The target is the Endoribonuclease YicC-like C-terminal domain-containing protein.

Target sequence: MRRAEGQAMERDLLERVRVIRGLVGEIERRAPEVVSRAAERLRARVEELSKDVEYNRMRLEMELALLADRADVTEECVRLNSHCEQFERICAGREPGGRRLNFVVQEMHREANTIGSKSQDLEIGEHVLSLKEEIERIREQVQNVE

Starting minibinder sequence: GGGLSEEERERLERRIARNKRIAAALEARIKEYQRALKSGPAPDVAKTYRRQMAVLQKVLPVAWELIQLLAMR

Folding the sequences together gives this model.
Amino acid sequence: MRRAEGQAMERDLLERVRVIRGLVGEIERRAPEVVSRAAERLRARVEELSKDVEYNRMRLEMELALLADRADVTEECVRLNSHCEQFERICAGREPGGRRLNFVVQEMHREANTIGSKSQDLEIGEHVLSLKEEIERIREQVQNVE
Amino acid sequence: GGGLSEEERERLERRIARNKRIAAALEARIKEYQRALKSGPAPDVAKTYRRQMAVLQKVLPVAWELIQLLAMR
């Protein structure tokens, strides 16, 4: 009975991690497209500056700064996938693990929060909400492991 | 035509300097991805790094075009 419950919980946790990996994949696919389209729009506006309005130039500077700073969620996605792999290794029993699972889940949540903070894209925002929900489900189950 | 006041010129120089720092940061990020790719990461990580590096390489020329427009004043 206890072994069956532990195996069922492990399968549930690993399924949650599989869902998380899928959501990260969707963010990885979408994020470069969002930035590439914004860069194309920005370049077209720079080329159209025959109107030479100072306010438009300041707006272009702000858009450039946002692209340079906020568009890059790549490292968060790479780290989140790495956290998923670490979680899977601990669940496979290759390392002692209960407290470490809680830490890994906290790091997953941190990366999800950063992705949400950086991105203004609605589709990515929806994926981040789903990501946070799955991470919280894992956190609740890990907390019940004593 | 029309001269810029010394205050206007100084503000413009600060804007140019700020945008040059942004361009330098973009270039530094591209170099970081290049170094990361040379270290031989897993294929899926390498693919992700290449996609993001290509995007930054599209943004960098726009930063220089904007700097040139500011400098023409």

All structures and binding effects described here are computed predictions, and none has been measured.

## Trial 1

The starting design, the current lead, receives Arg15Gln and Ile22Gly in its first helix and Val45Ile and Gln52Phe in its second. Arg15 forms salt bridges with target Glu54 and Glu61, Ile22 rests against target Leu64 and Ala65, and Val45 meets target Val78. Gln52 lies against target Asp72 and hydrogen-bonds to target Thr74.

The variant is expected to be a weaker binder and is set aside. It cannot be placed reliably on the target. Glycine removes a hydrophobic contact and tends to destabilize helices, but any of the edits could contribute.

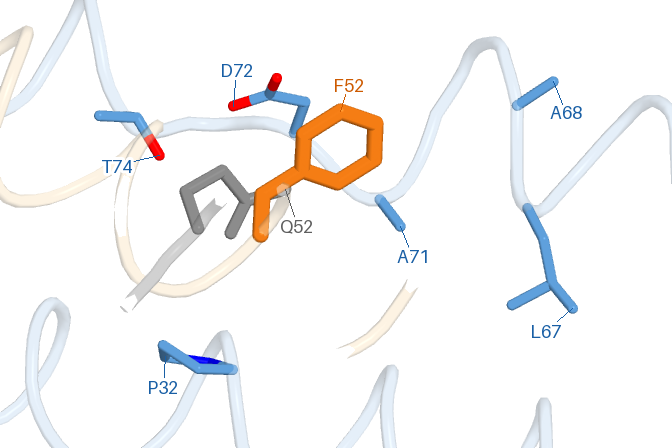
Gln52Phe overlaid on the earlier pose near target Asp72 and Thr74, with the old side chain gray, the new one orange and target residues blue. The close-ups each come from a single predicted structure, whose polar contacts are dashed; the text goes by what most predictions agree on, which may be fewer bonds.

## Trial 2

Gln52Ala shortens the binder side chain that reaches target Asp72 and Thr74. Val62Asn, further along the second helix, replaces a valine lying against target Leu42 and Arg43.

Weaker binding is predicted, so the lead stands. The variant's position is uncertain. Alanine cannot make glutamine's hydrogen bond, and polar asparagine probably suits Leu42 poorly, though the two effects cannot be separated.

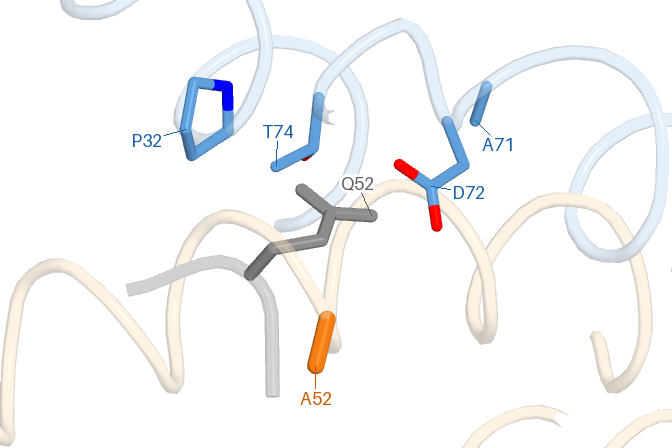
Gln52Ala overlaid on the earlier pose, with target Pro32, Ala71, Asp72 and Thr74.

## Trial 3

Lys58Val changes a second-helix residue that hydrogen-bonds to target Ser36.

This edit is expected to make a weaker binder and is dropped. No dependable bound arrangement emerges. Valine is short and has no side-chain donor, which suggests that this site benefits from lysine's reach and polar tip.

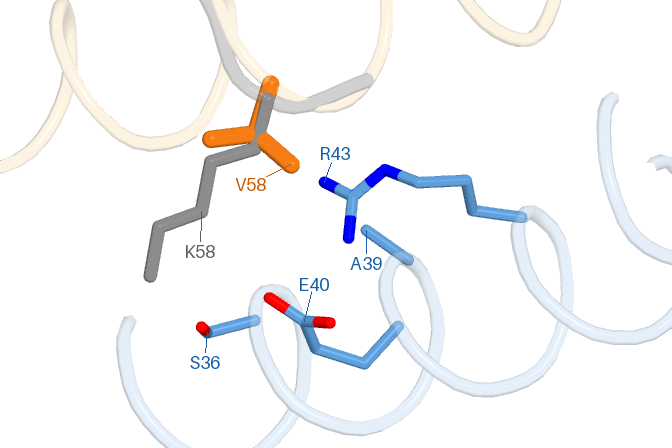
Lys58Val beside target Ser36, Ala39, Glu40 and Arg43.

## Trial 4

Arg18Tyr, Arg29Tyr, Arg51Tyr and Leu56Phe introduce aromatic rings on both binder helices. Binder Arg29 forms a salt bridge with target Asp72, while Arg51 contacts target Pro32 and hydrogen-bonds to the backbone of the target's own Arg29. Arg18 only grazes target Glu61, as Leu56 does target Asp72.

The prediction is a weaker binder, and the lead is unchanged. With no trustworthy pose, the cause is unclear, but removing three positive charges beside an acidic surface is a plausible cost.

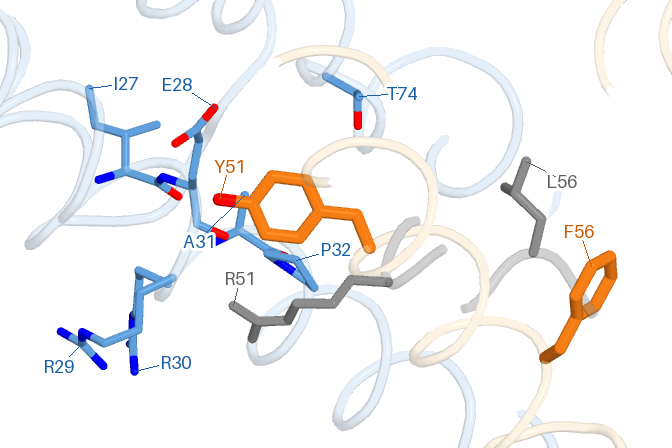
Arg51Tyr and Leu56Phe overlaid on the earlier pose, with target Glu28, Arg29, Pro32 and Thr74.

## Trial 5

Val45Thr, Glu65Asn, Leu66Phe and Leu69Val all fall in the second helix. Val45 touches target Val78, and Glu65 sits near the similarly charged target Glu47. Leu66 lies against target Leu60 and Glu61, and Leu69 against target Val46 and Leu49.

The combination is expected to bind more weakly and is discarded. Its placement is unresolved. Reshaping three hydrophobic contacts may outweigh any relief from removing the negative charge.

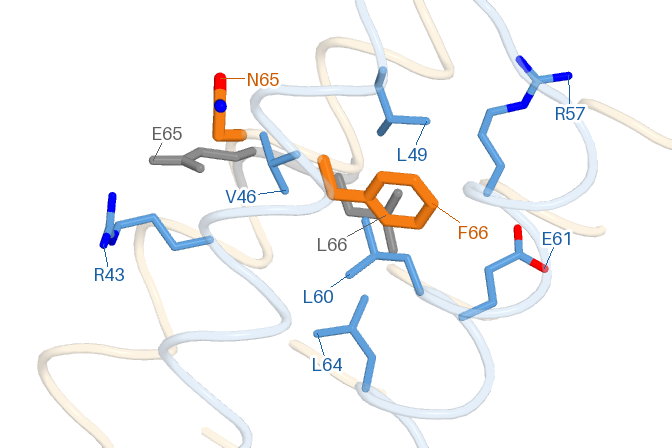
Leu66Phe and Glu65Asn among target Arg43, Val46, Leu60 and Glu61.

## Trial 6

Thr48Ala trims a second-helix residue that lightly brushes target Glu28, Thr74 and Val78.

The result is expected to be a stronger binder and becomes the current lead. Ala48 keeps only a faint contact with Thr74, but binder Val55 now also meets target Ser36, and binder Val59 meets target Leu67. Alanine is smaller and favors helices more than threonine does, so it may let this helix settle more snugly.

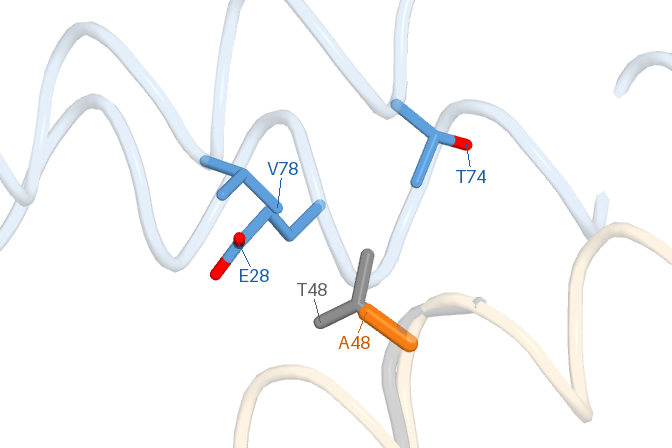
Thr48Ala with target Glu28, Thr74 and Val78.

## Trial 7

Val55Gln alters the middle of the second helix, where valine nestles against target Pro32, Val35 and Ser36.

A much weaker binder is predicted, and valine stays. The variant finds no convincing pose. Glutamine is longer and more polar, and probably fits badly where the helix runs close to a largely nonpolar patch.

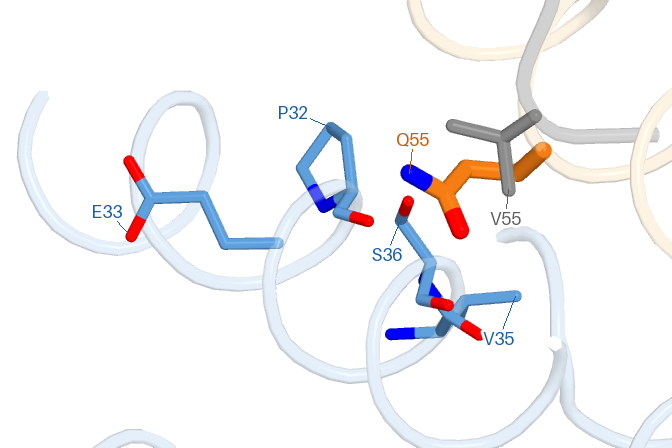
Val55Gln overlaid on the earlier pose, facing target Pro32, Glu33, Val35 and Ser36.

## Trial 8

Glu65Leu replaces a second-helix glutamate that touches target Val46 and lies near target Glu47.

This variant, expected to be a stronger binder, takes over as the lead. Leu65 keeps the Val46 contact, although binder Tyr49 loses a hydrogen bond to target Glu75 and binder Val55 loses touch with target Ser36. Leucine likely helps by removing charge repulsion while giving Val46 a hydrophobic partner.

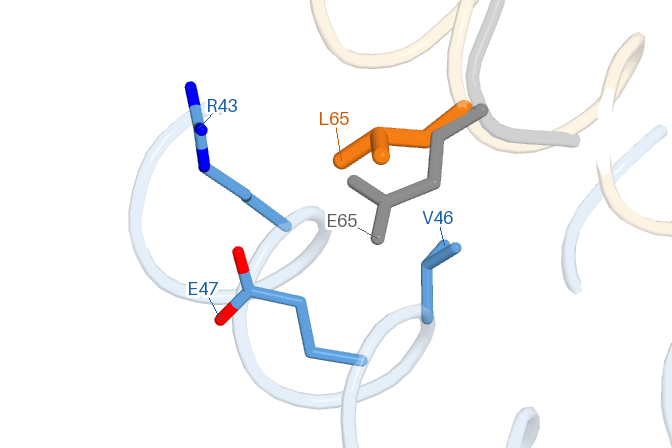
Glu65Leu next to target Arg43, Val46 and Glu47.

## Trial 9

Arg15Gln and Asn19Thr in the first helix accompany Leu70Met at the end of the second. Arg15 pairs with target Glu54 and Glu61, Asn19 skims target Glu61 and Leu64, and Leu70 leans on target Glu61.

Together they are expected to give a stronger binder, and all three are carried forward. Gln15 hydrogen-bonds to Glu61 and the backbone of target Arg57, Met70 lies against Arg57, and Thr19 remains marginal. Binder Arg11 takes over the Glu54 salt bridge and binder Arg18 moves against Glu61, while binder Arg51 and Leu66 lose some packing. The rearranged polar network may explain the gain, but no edit is isolated. Arg15Gln also appeared in trial 1, so its effect should be read in context.

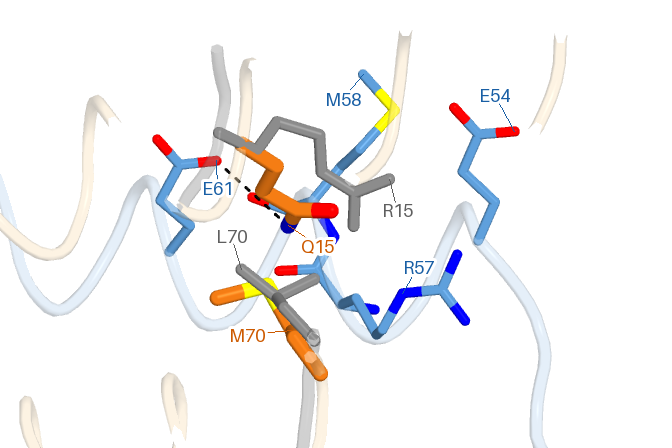
Arg15Gln and Leu70Met around target Glu54, Arg57, Met58 and Glu61.

## Trial 10

Gln52Leu changes a binder residue that now hydrogen-bonds to target Thr74 and the backbone of target Ala71, while resting against target Asp72.

The expected result is a far weaker binder, which is not kept. Its binding geometry cannot be established. Leucine gives up the hydrogen bonds, and its shorter, branched side chain may be unable to find compensating packing.

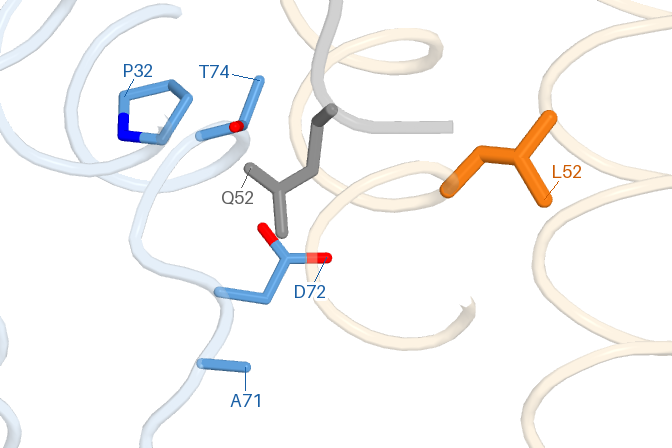
Gln52Leu overlaid on the earlier pose, with target Pro32, Ala71, Asp72 and Thr74.

## Trial 11

Gln15Glu, Gln52Arg and Leu65Lys add charges to the binder. Gln15 hydrogen-bonds to target Arg57 and Glu61, Gln52 to target Ala71 and Thr74, and Leu65 contacts target Val46 and Glu47.

This version is expected to be a weaker binder, and the lead holds. It adopts a different pose: Glu15 pairs with target Arg59, Arg52 pairs with target Asp72, and Lys65 just reaches target Met58. The new salt bridges apparently do not make up for the original hydrogen bonds and packing.

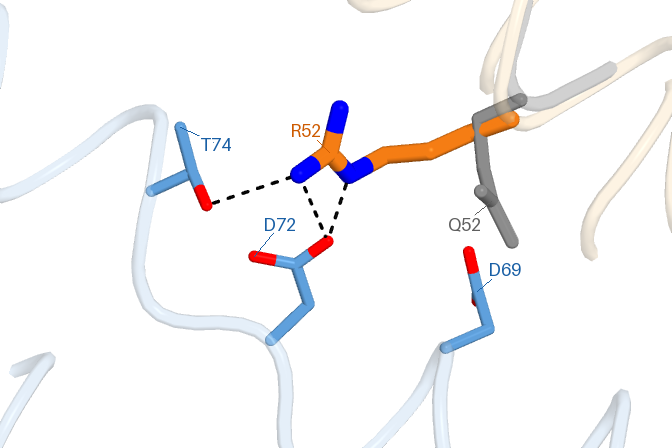
Gln52Arg near target Asp69, Asp72 and Thr74, with the old binder overlaid on the new pose.

## Trial 12

Gln15Trp, Val55Phe, Val59Leu and Leu66His are made together in the binder. Gln15 bonds to target Arg57 and Glu61, Val55 sits against target Pro32 and Val35, Val59 against target Leu67, and Leu66 against target Leu60 and Glu61.

Predicted binding is much weaker, and none of the edits is retained. No credible complex emerges. Crowding from the larger side chains is a reasonable guess, though it cannot be traced to one site.

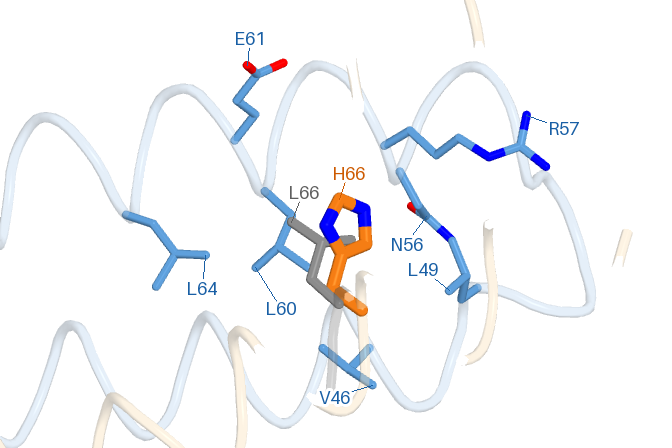
Leu66His surrounded by target Val46, Leu49, Leu60, Glu61 and Leu64.

## Trial 13

Tyr33Asn shortens a first-helix residue that lies against target Asp72 and hydrogen-bonds to it. Val55His puts a ring where binder valine meets target Pro32 and Val35.

The pair is expected to make a far weaker binder and is rejected. The pose is left in doubt. Asparagine may fall short of Asp72, and histidine may crowd position 55, as glutamine seemed to.

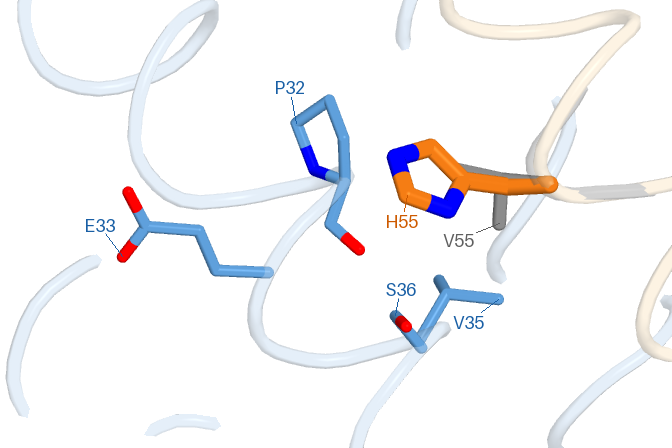
Val55His opposite target Pro32, Glu33, Val35 and Ser36.

## Trial 14

Arg18Glu reverses the charge of a first-helix residue that now forms a salt bridge with target Glu61.

A far weaker binder is expected, so arginine remains. Glu18 still lies against Glu61, but the salt bridge is gone, as is binder Gln15's hydrogen bond to that residue. New hydrogen bonds from binder Thr19 to Glu61 and from binder Arg29 to the backbone of target Ala68 do not compensate. Replacing attraction with repulsion is the likely cause.

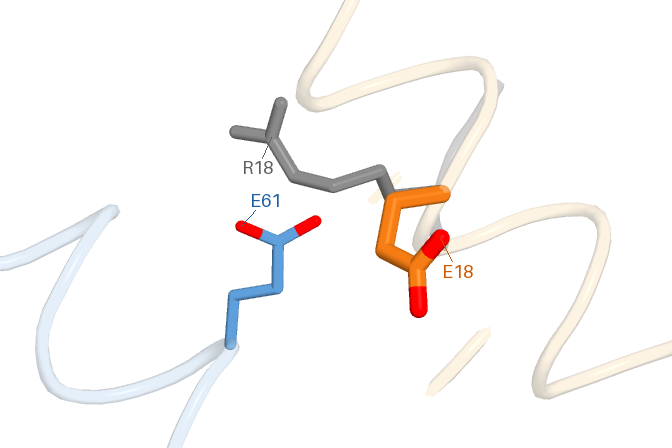
Arg18Glu beside target Glu61.

## Trial 15

Ile22Thr, Tyr33Glu, Leu56Phe and Leu66Tyr span both binder helices. Ile22 contacts target Leu64 and Ala65, Tyr33 bonds to target Asp72, Leu56 grazes target Ala71 and Asp72, and Leu66 meets target Leu60 and Glu61.

The lead is kept, since this variant is expected to bind much more weakly. Where it would sit is unclear. Possible costs include reduced hydrophobic contact at 22, repulsion from Asp72 at 33 and added bulk at 56 and 66.

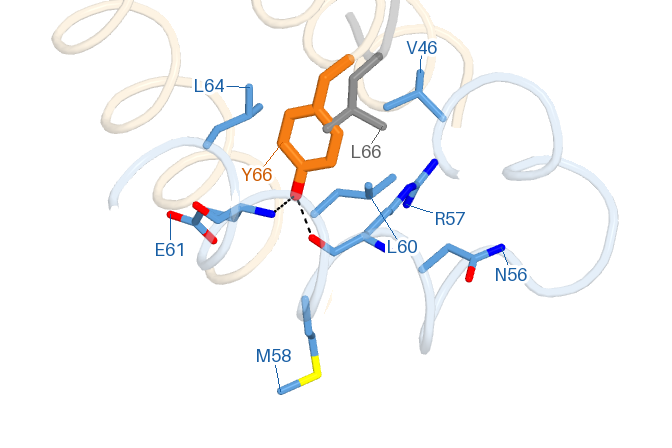
Leu66Tyr with target Val46, Arg57, Leu60, Glu61 and Leu64.

## Trial 16

Pro41Ala changes a binder loop residue with no persistent target contact. Val55Ala shrinks the side chain facing target Pro32 and Val35.

This design is expected to be a stronger binder and becomes the lead. Ala55 keeps both contacts, and Ala41 stays clear of the target. Binder Tyr49 regains its hydrogen bond to target Glu75 and binder Lys58 settles against target Ser36, while binder Gln15, Tyr33 and Arg51 each lose some contact. A preference for small residues at 55 fits every substitution tried there, although the loop edit may also contribute.

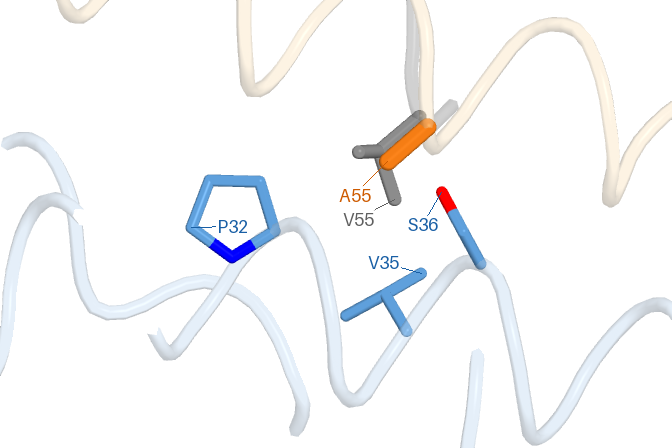
Val55Ala against target Pro32, Val35 and Ser36.

## Trial 17

The binder edits are Gly1Ser, Ala36Lys, Gln52Met and Arg73Gln. Neither Gly1 at the chain's start nor Ala36 in the first helix has a lasting target contact. Gln52 now simply rests against target Asp72 and Thr74. The terminal Arg73 pairs with target Asp52 but lies near the positive target Arg57.

A stronger binder is predicted, and all four edits are kept. Lys36 forms a salt bridge with target Glu75, and Met52 spreads across target Ala31, Pro32, Val35 and Asp72. Gln73 gives up both the salt bridge and the repulsion, and Ser1 makes no steady contact. Flexible, unbranched methionine may reach a nonpolar patch that leucine could not, but the credit cannot be divided among the edits.

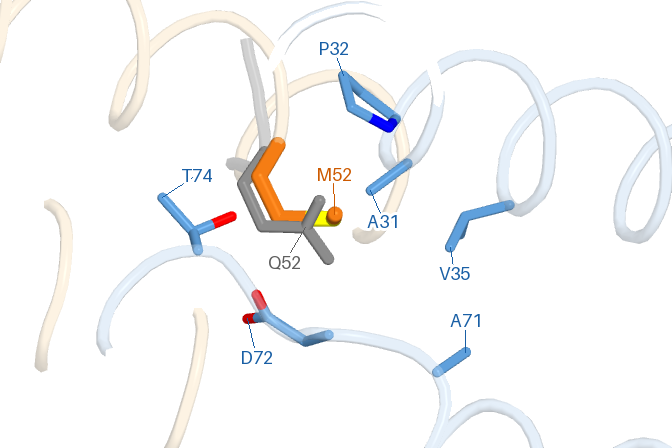
Gln52Met among target Ala31, Pro32, Val35, Ala71, Asp72 and Thr74.

## The final design

The design from trial 17 is the best overall and is expected to be a far stronger binder than the start, with a confidently modelled interface. It carries the edits from trials 6, 8, 9, 16 and 17.

Final sequence: SGGLSEEERERLERQIARTKRIAAALEARIKEYQRKLKSGAAPDVAKAYRRMMAALQKVLPVAWLLIQLMAMQ

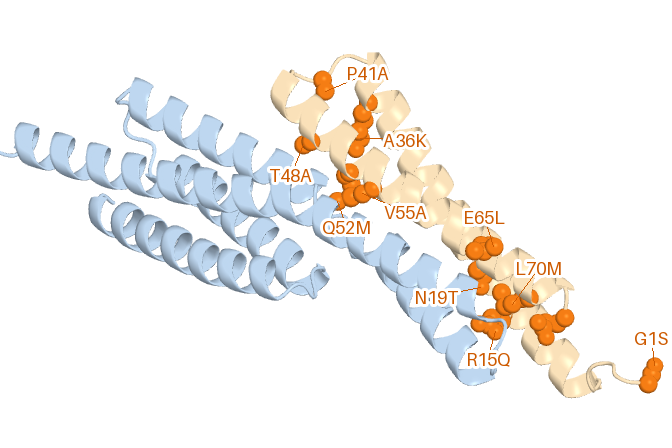
The final complex, with the target pale blue, the binder pale orange and side chains that differ from the start as orange spheres.

## What the predictions favor

The predictions favor a hydrophobic strip along the binder's second helix. Met52 and Ala55 cover target Pro32 and Val35; Val59, Val62 and Ala63 meet target Ala39, Leu42, Leu64 and Leu67; and Leu65, Leu66 and Leu69 cover target Val46 and Leu60. Ile22 and Leu26 extend this surface from the first helix. Small side chains appear best at 48 and 55, a long, flexible one at 52, and a nonpolar one at 65.

Around that strip, the target's acidic residues favor positive charges and hydrogen-bond donors. Binder Arg11 pairs with target Glu54, Gln15 and Arg18 with target Glu61, Arg29 and Tyr33 with target Asp72, Lys36 and Tyr49 with target Glu75, Arg51 with target Glu33, and Lys58 with target Ser36 and Glu40.

Single edits argue most clearly against glutamate at binder positions 18 and 65, leucine at 52, glutamine at 55 and valine at 58. Rings at 55, 56 and 66 also accompany weaker predicted binding, but only in combined edits, so that warning is less certain.